User: The target is the arsenical resistance operon trans-acting repressor ArsD, from Bacillaceae.

Target sequence: MKKKLLVELFPKYLVQSESTECSPQSGCCDTVSNESDAEMQELKQRLLEKFKDQVIVQIYNYQIHLDLVLTQKKLTSILEERGLRAIASNAEKTIQYATPAVIVNGKLLSLATFPRLEEIYQSINDEIMIST

Starting minibinder: SNLSEKEKRIIRQIGKIALNMAIDELEKMDLSLKEFEKKFIEMMKEYFRDFRKKHPEFFREVLREQRKKLLKYFN

In silico complex, binder last:
């Protein structure tokens, strides 16, 4: 059982404006998600290229209800651990304002902004060094 | 009980989250700048209630930073 580092990527949560367009049951809402998803998929590809089988990269997809719930719970828990319970008490607002976010090996790297690629690489390298 | 630089960066990011939440809520209230600023400070204190007990000096630094951004928002 090889230990792989889990890198969790939380794209920017976009609040409910997409119901105004293409809605074959709202299937066209993929358009907005696809632009953000393309950036996250490119990042995922670069991380896998550099670290290969040392990492697992998870991109959360908020169209999947389980992913949305997990994102809300994880980000809320991170805030609660730091004594920021009043912010964490509204899961919907938390995800709205706290994304994009990056968690490396269970440790928060960034909230509310996308970190530089170099910062993600360094965080992964640091975690690999700890486990050896 | 010192905060690491990485932790300080994270708390500043959370301060930015709190600022945006406060602006969204308070803009609906048709407040004067003075009333807005007073309510903003109250909201920040509540958001950081437990944190500021442990790190009161750093909370004041974060509050000061976000207060400056708030004033620029109205300029």
């Amino acid at each position: 059982m090889k230990k792989k580092l889990l890198v969790e990527l939380f794209p920017k949560y976009l609040v409910q404006s997409e119901s105004t367009e293409c809605s074959p049951q709202s299937g066209c809402c993929d358009t907005v998600s696809n632009e953000s998803d393309a950036e996250m998929q490119e990042l995922k590809q670069r991380l896998l290229e550099k670290f290969k089988d040392q990492v697992i990269v998870q991109i959360y997809n908020y169209q999947i209800h389980l992913d949305l719930v997990l994102t809300q719970k994880k980000l809320t828990s991170i805030l609660e651990e730091r004594g920021l319970r009043a912010i964490a008490s509204n899961a919907e607002k938390t995800i709205q304002y706290a994304t994009p976010a990056v968690i490396v090996n269970g440790k928060l790297l960034s909230l509310a902004t996308f970190p530089r690629l170099e910062e993600i690489y360094q965080s992964i390298n640091d975690e690999i060094m700890i486990s050896t | 009980s010192n905060l690491s630089e990485k932790e300080k960066r994270i708390i500043r990011q959370i301060g930015k989250i709190a600022l945006n939440m406060a602006i969204d809520e308070l803009e609906k209230m048709d407040l004067s700048l003075k009333e807005f600023e007073k309510k903003f400070i109250e909201m920040m204190k509540e958001y950081f209630r437990d944190f500021r007990k442990k790190h009161p000096e750093f909370f004041r630094e974060v509050l000061r930073e976000q207060r400056k951004k708030l004033l620029k928002y109205f300029n």

Model: Every structure and outcome discussed here comes from a prediction model rather than a measurement.

User: What does R52K/K54E do to the starting design?

Model: Arg52 and Lys54 sit in the binder's second helix, and neither has a steady contact with the target. The variant ranks higher and becomes the working design. The new residues make no lasting contact either, so the interface doesn't explain the gain.

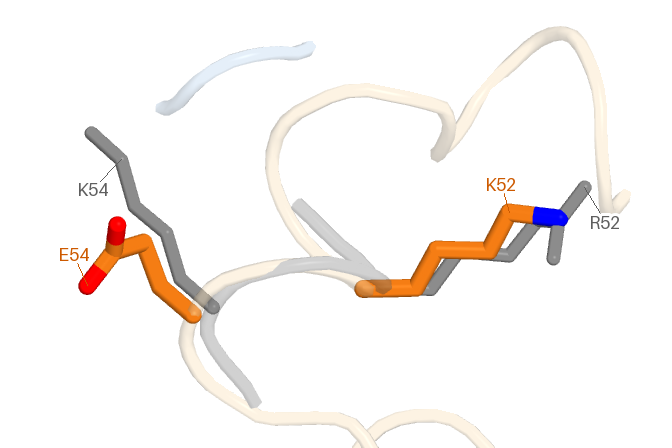
R52K/K54E, with old side chains in gray and new ones in orange; target residues, blue in the close-ups, are too distant to appear here. Here and below, any dashes link polar atoms that lie close in one sampled model; the discussion ignores those that don't recur across predictions.

User: And I11M/N20H/D50E?

Model: In the binder's first helix, Ile11 rests on target Arg82 and Asn20 on target Tyr97. In the second, Asp50 touches target Gly83 and forms a salt bridge with Arg85. The ranking is essentially unchanged, so the working design stays. Met11 lies against target Leu84 instead, while His20 and Glu50 keep their predecessors' partners. Largely preserving the contacts may be why so little changes.

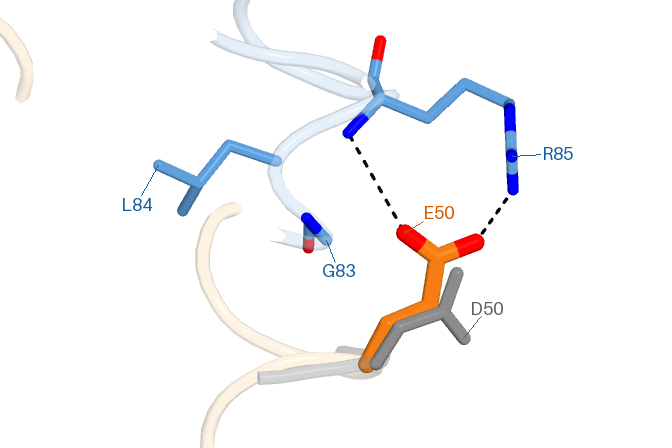
D50E beside target Gly83, Leu84 and Arg85.

User: How about E7D/Q13Y/N20W/F48A?

Model: Binder Glu7 has a salt bridge to target Arg82. Binder Gln13 hydrogen-bonds to target Ser110 and the backbone of Leu111, and also leans on Leu111. Binder Asn20 meets target Tyr97, and binder Phe48 covers target Leu84.

This one ranks lower and is dropped. The shorter Asp7 loses the salt bridge, and Tyr13 lies on target Ala112 and Thr113 without the hydrogen bonds. Trp20 touches target Tyr97 and Ala112, while Ala48 only grazes Gly83 and Leu84. The lost polar bonds and thinner hydrophobic cover could both contribute.

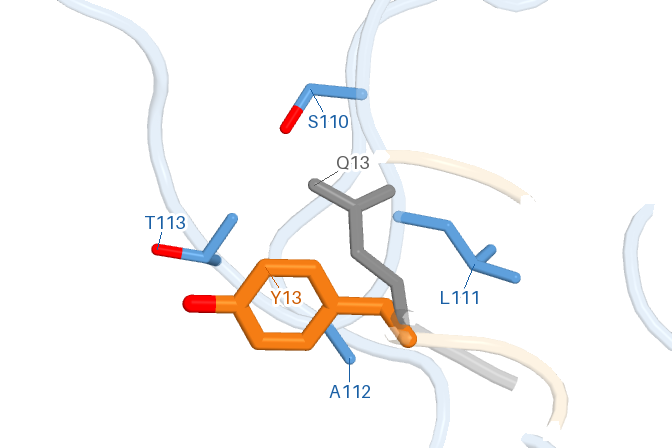
Q13Y with target Ser110, Leu111, Ala112 and Thr113.

User: What happens with E7S/I11A/I14Y?

Model: Binder Glu7 and Ile11 both engage target Arg82, and binder Ile14 nestles among target Leu79, Leu84 and Leu111. The result ranks lower, with no reliable placement on the target. A bulky, hydroxyl-bearing tyrosine may fit poorly among those leucines, but shrinking both neighbors of Arg82 could matter too.

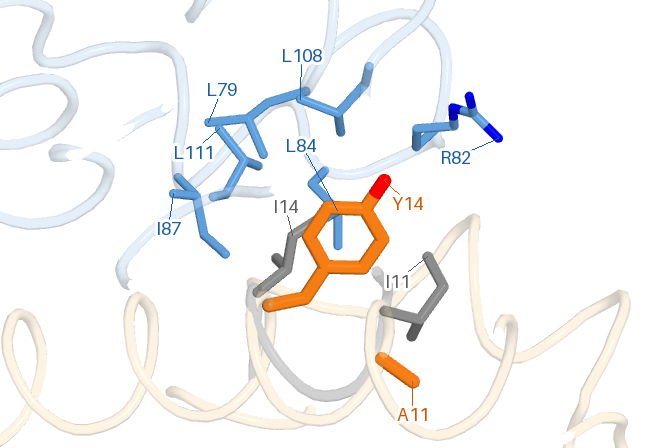
I14Y and I11A amid target Leu79, Arg82, Leu84, Ile87, Leu108 and Leu111.

User: Take I11M/M21F/D50E.

Model: Binder Ile11 touches target Arg82, and binder Asp50 meets target Gly83 and Arg85. Met21, in the first helix, lies against target Ile87, Lys93 and Tyr97. The variant ranks higher, and all three mutations enter the working design.

Phe21 keeps the methionine's partners and adds target Asn90 and Thr94. Met11 stays on Arg82, Glu50 has no steady partner, and binder Asp24 gains a hydrogen bond and packing with target Tyr97. I11M and D50E brought no gain alongside N20H, so the likeliest explanation is that the broad ring fills this site better, though M21F isn't tested alone.

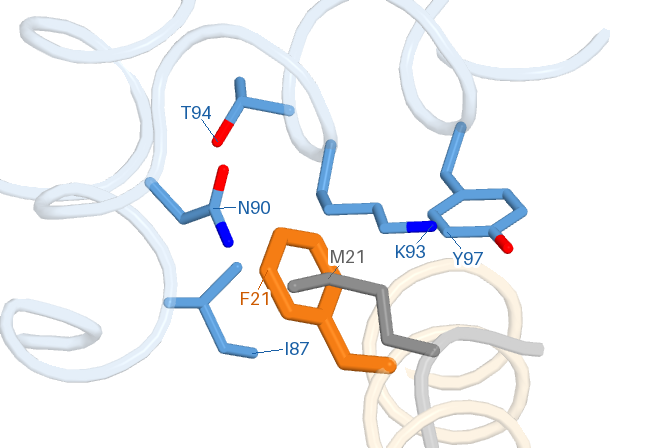
M21F among target Ile87, Asn90, Lys93, Thr94 and Tyr97.

User: Where does I10T/I14V/F48A land?

Model: Binder Ile10 sits against target Arg82 and Leu108, binder Ile14 among the target's leucines 79, 84 and 111, and binder Phe48 on Leu84. It ranks far lower, and the model cannot settle on a bound arrangement. Each mutation removes nonpolar surface, so together they probably leave the leucine patch poorly covered.

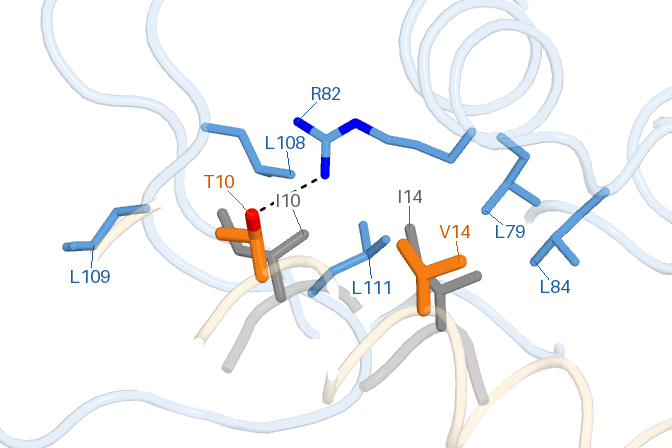
I14V and I10T near target Leu79, Arg82, Leu84, Leu108, Leu109 and Leu111.

User: What about E7L/I10L/D24E/F48S?

Model: Binder Glu7 pairs with target Arg82, Ile10 touches the target's Arg82 and Leu108, and Phe48 its Leu84. Binder Asp24 forms a salt bridge with target Lys93 and both hydrogen-bonds to and rests on Tyr97. The variant falls far lower in the ranking, without a dependable pose. Leucine cannot form a salt bridge and serine offers little hydrophobic cover, but the subtler changes at 10 and 24 can't be ruled out.

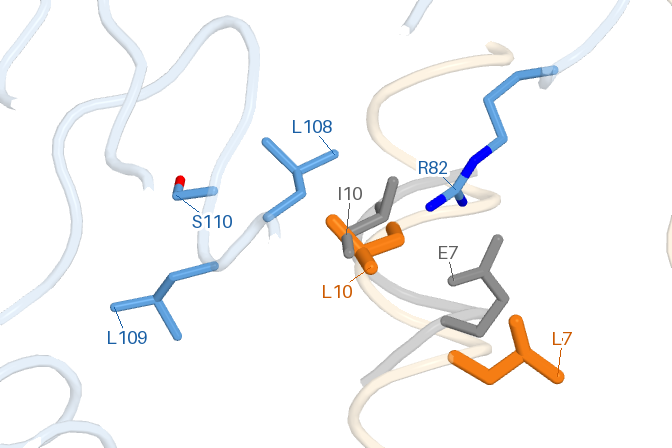
I10L and E7L by target Arg82, Leu108, Leu109 and Ser110.

User: And Q13D/K16V/Y47I/F48R?

Model: Binder Gln13 bonds to target Ser110 and the Leu111 backbone, while binder Lys16 just brushes target Ala112. From the second helix, Tyr47 covers target Ala86 and Ile87, and Phe48 covers Leu84. This ranks far lower, and its position on the target is uncertain. Aspartate is shorter than glutamine and lacks its hydrogen-bond donor, and arginine brings charge to a greasy spot. Either could contribute.

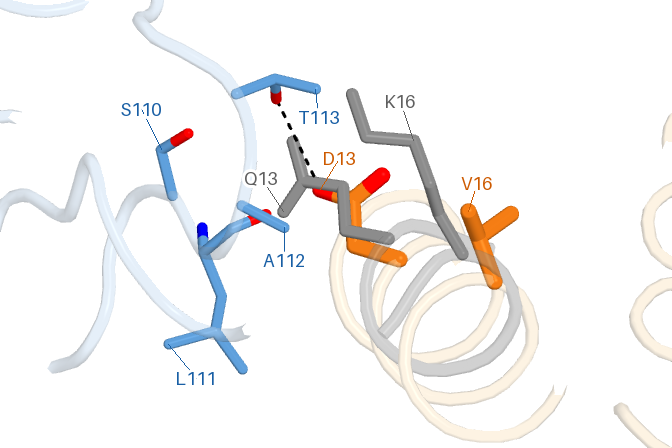
Q13D and K16V opposite target Ser110, Leu111, Ala112 and Thr113.

User: How does M11G/K16F/D24Y fare?

Model: Binder Met11 rests on target Arg82, binder Lys16 skims target Ala112, and binder Asp24 holds target Lys93 and Tyr97. The variant ranks lower. Gly11 has no steady contact, Phe16 still only skims Ala112, and Tyr24 leans on Lys93 with neither the salt bridge nor the hydrogen bond. Losing those bonds is a plausible cause, and glycine may also loosen the helix.

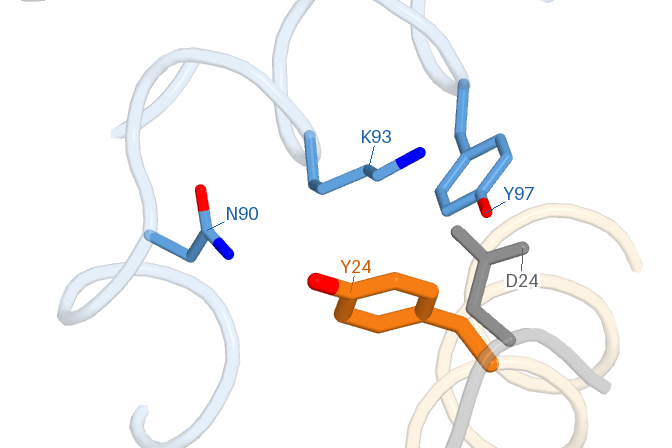
D24Y next to target Asn90, Lys93 and Tyr97.

User: What comes of I10A/N20K?

Model: Binder Ile10 contacts target Arg82 and Leu108, and binder Asn20 contacts target Tyr97. The pair ranks far lower, and no trustworthy complex emerges. Alanine would leave a gap over Leu108, which fits the poor showing of earlier variants that replace Ile10. The lysine may share responsibility.

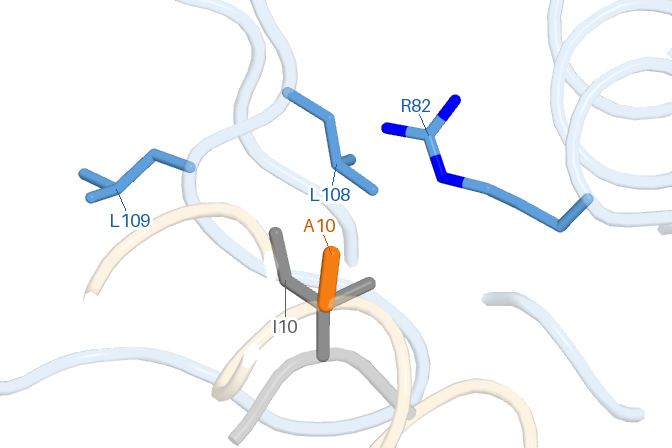
I10A facing target Arg82, Leu108 and Leu109.

User: And K45R/F58L/K72A?

Model: Lys45 is in the binder's second helix, and Phe58 and Lys72 are in its third. None touches the target steadily. The variant ranks higher and takes over as the working design. The replacements also lack steady contacts, so any explanation, such as a better-folded helical bundle, is speculative.

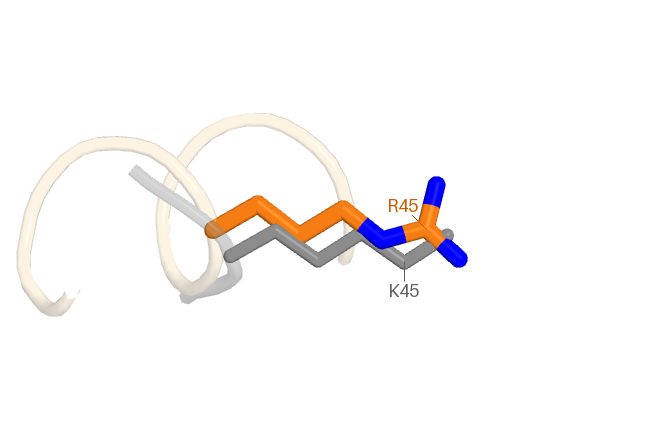
K45R, with no target residue near enough to draw.

User: What does R9K/N20H/D30N/V62I give?

Model: Binder Asn20 touches target Tyr97. In the working design, Arg9 in the first helix, Asp30 in a loop and Val62 in the third helix have no steady target partner. It ranks higher, and all four mutations are kept.

Lys9 forms a salt bridge with target Glu119, and His20 stays on Tyr97, while Asn30 and Ile62 make no lasting contact. Binder Ile14 picks up target Arg82, and binder Lys16 loses a hydrogen bond to the target's Ala112 backbone. The charge pair may help, but no mutation is isolated.

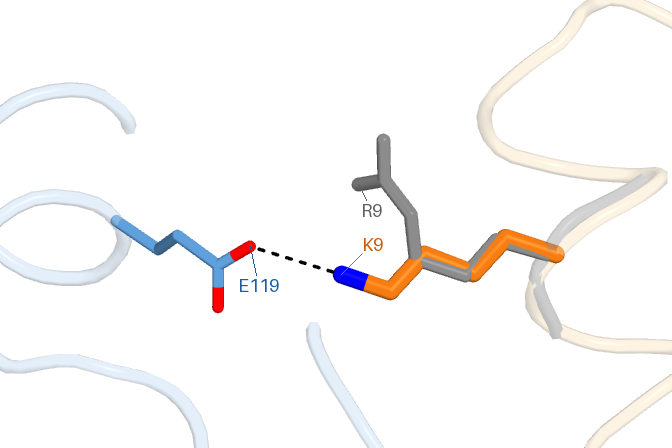
R9K with target Glu119.

User: How about H20N/F21I?

Model: Binder His20 lies on target Tyr97, and binder Phe21 spans target Ile87, Asn90, Lys93, Thr94 and Tyr97. The ranking drops far lower. Asn20 still touches Tyr97, but Ile21 reaches only Lys93 and Tyr97. Since Asn20 served in earlier working designs, the smaller, branched isoleucine underfilling its site seems the likelier cause.

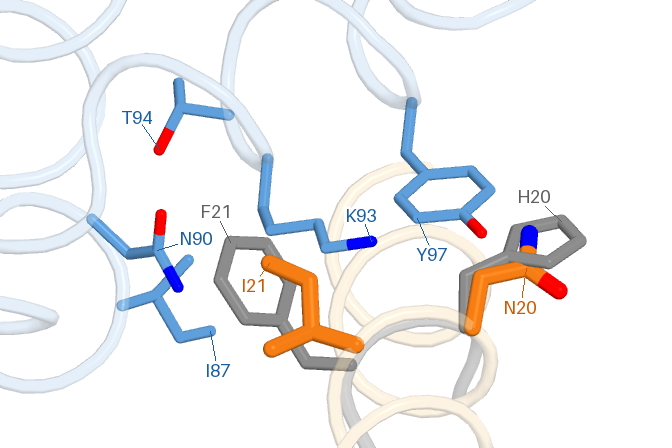
F21I and H20N against target Ile87, Asn90, Lys93, Thr94 and Tyr97.

User: What about K6R/I10V/E46A?

Model: Binder Lys6 grazes target Leu108, binder Ile10 presses on target Arg82 and Leu108, and binder Glu46 has no steady partner. This variant ranks far lower, even though Arg6 gains packing on target Leu109 and a salt bridge with Asp126. Val10 keeps only Leu108, and Ala46 makes no steady contact. Binder Ile14 also loses target Arg82, and binder Ile17 loses target Ala112. Looser packing along the helix may outweigh a new salt bridge at the edge.

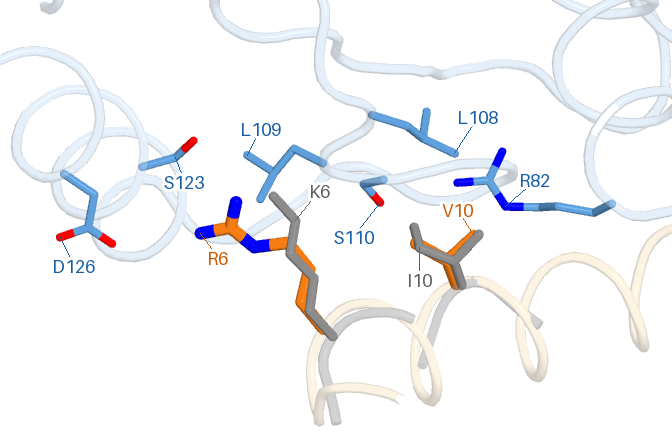
I10V and K6R near target Arg82, Leu108, Leu109, Ser110, Ser123 and Asp126.

User: And Q13N/I17E/F21Y?

Model: Binder Gln13 bonds to target Ser110 and Leu111, and binder Ile17 sits among target Tyr97, Ala98, Leu111 and Ala112. Binder Phe21 fills the site between target Ile87 and Tyr97. The variant ranks far lower, and the binder shifts position.

Asn13 touches target Ala112 and Thr113 without the old hydrogen bonds. Glu17 forms a salt bridge with target Lys12, and Tyr21 hydrogen-bonds to that lysine while resting on Gln96 and Tyr97. Placing a charge in the nonpolar site at 17 may drive the shift, though the other mutations could too.

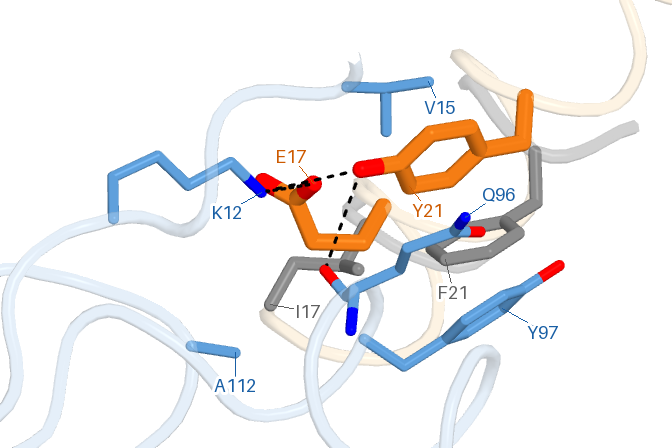
F21Y and I17E, with the old binder laid onto the new pose, beside target Lys12, Val15, Gln96, Tyr97 and Ala112.

User: What happens with Q13E/H20V/D24I?

Model: Binder Gln13 hydrogen-bonds to target Ser110 and the Leu111 backbone, binder His20 touches target Tyr97, and binder Asp24 bonds to target Lys93 and Tyr97. It ranks far lower, with no convincing bound pose. Glutamate keeps glutamine's length but loses its donor, and isoleucine can make neither of aspartate's bonds. Both losses may matter, as may the valine.

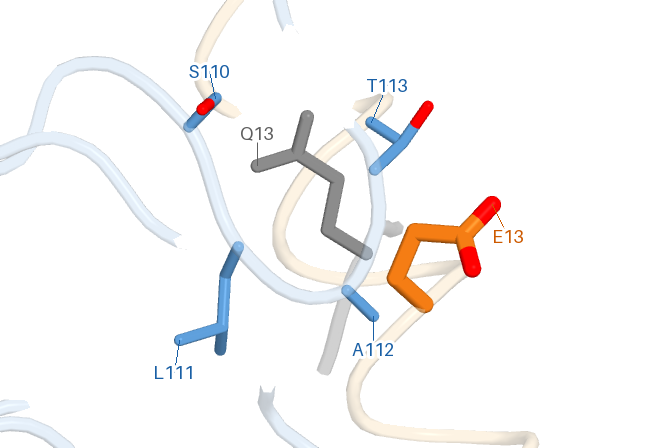
Q13E alongside target Ser110, Leu111, Ala112 and Thr113.

User: Which design comes out best overall?

Model: The working design reached with R9K/N20H/D30N/V62I, which also carries R52K/K54E, I11M/M21F/D50E and K45R/F58L/K72A. It ranks far higher than the start, and its predicted interface is confident.

Final sequence: SNLSEKEKKIMRQIGKIALHFAIDELEKMNLSLKEFEKKFIEMMREYFREFKKEHPELFREILREQRKKLLAYFN

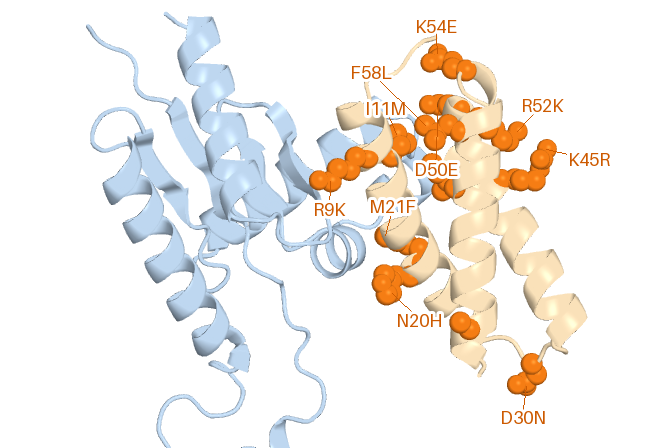
The final complex, with the target in pale blue, the binder in pale orange and side chains that differ from the start as orange spheres.

User: So what does this target want from a binder?

Model: The predictions favor a helix with a well-fitted hydrophobic stripe. That means isoleucine at binder position 10 against target Arg82 and Leu108, at 14 among Leu79, Leu84 and Leu111, and at 17 between Tyr97 and Leu111. Phenylalanine suits position 21, between target Ile87 and Tyr97. The binder's second helix adds aromatic cover, with Tyr47 on target Ile87 and Phe48 on Leu84.

Around that core, the favored polar contacts are binder Gln13 to target Ser110 and the Leu111 backbone, binder Asp24 to target Lys93 and Tyr97, and binder Lys9 to target Glu119. There is some latitude at binder position 11, for isoleucine or methionine, and at 20, for asparagine or histidine.

The predictions argue against shrinking the core side chains or making them polar or charged, even when new salt bridges appear. Every variant that replaces binder Glu7, Ile10, Gln13, Ile14, Asp24 or Phe48 ranks lower. Those mutations always come in groups, so the pattern is firmer than the case for any single residue.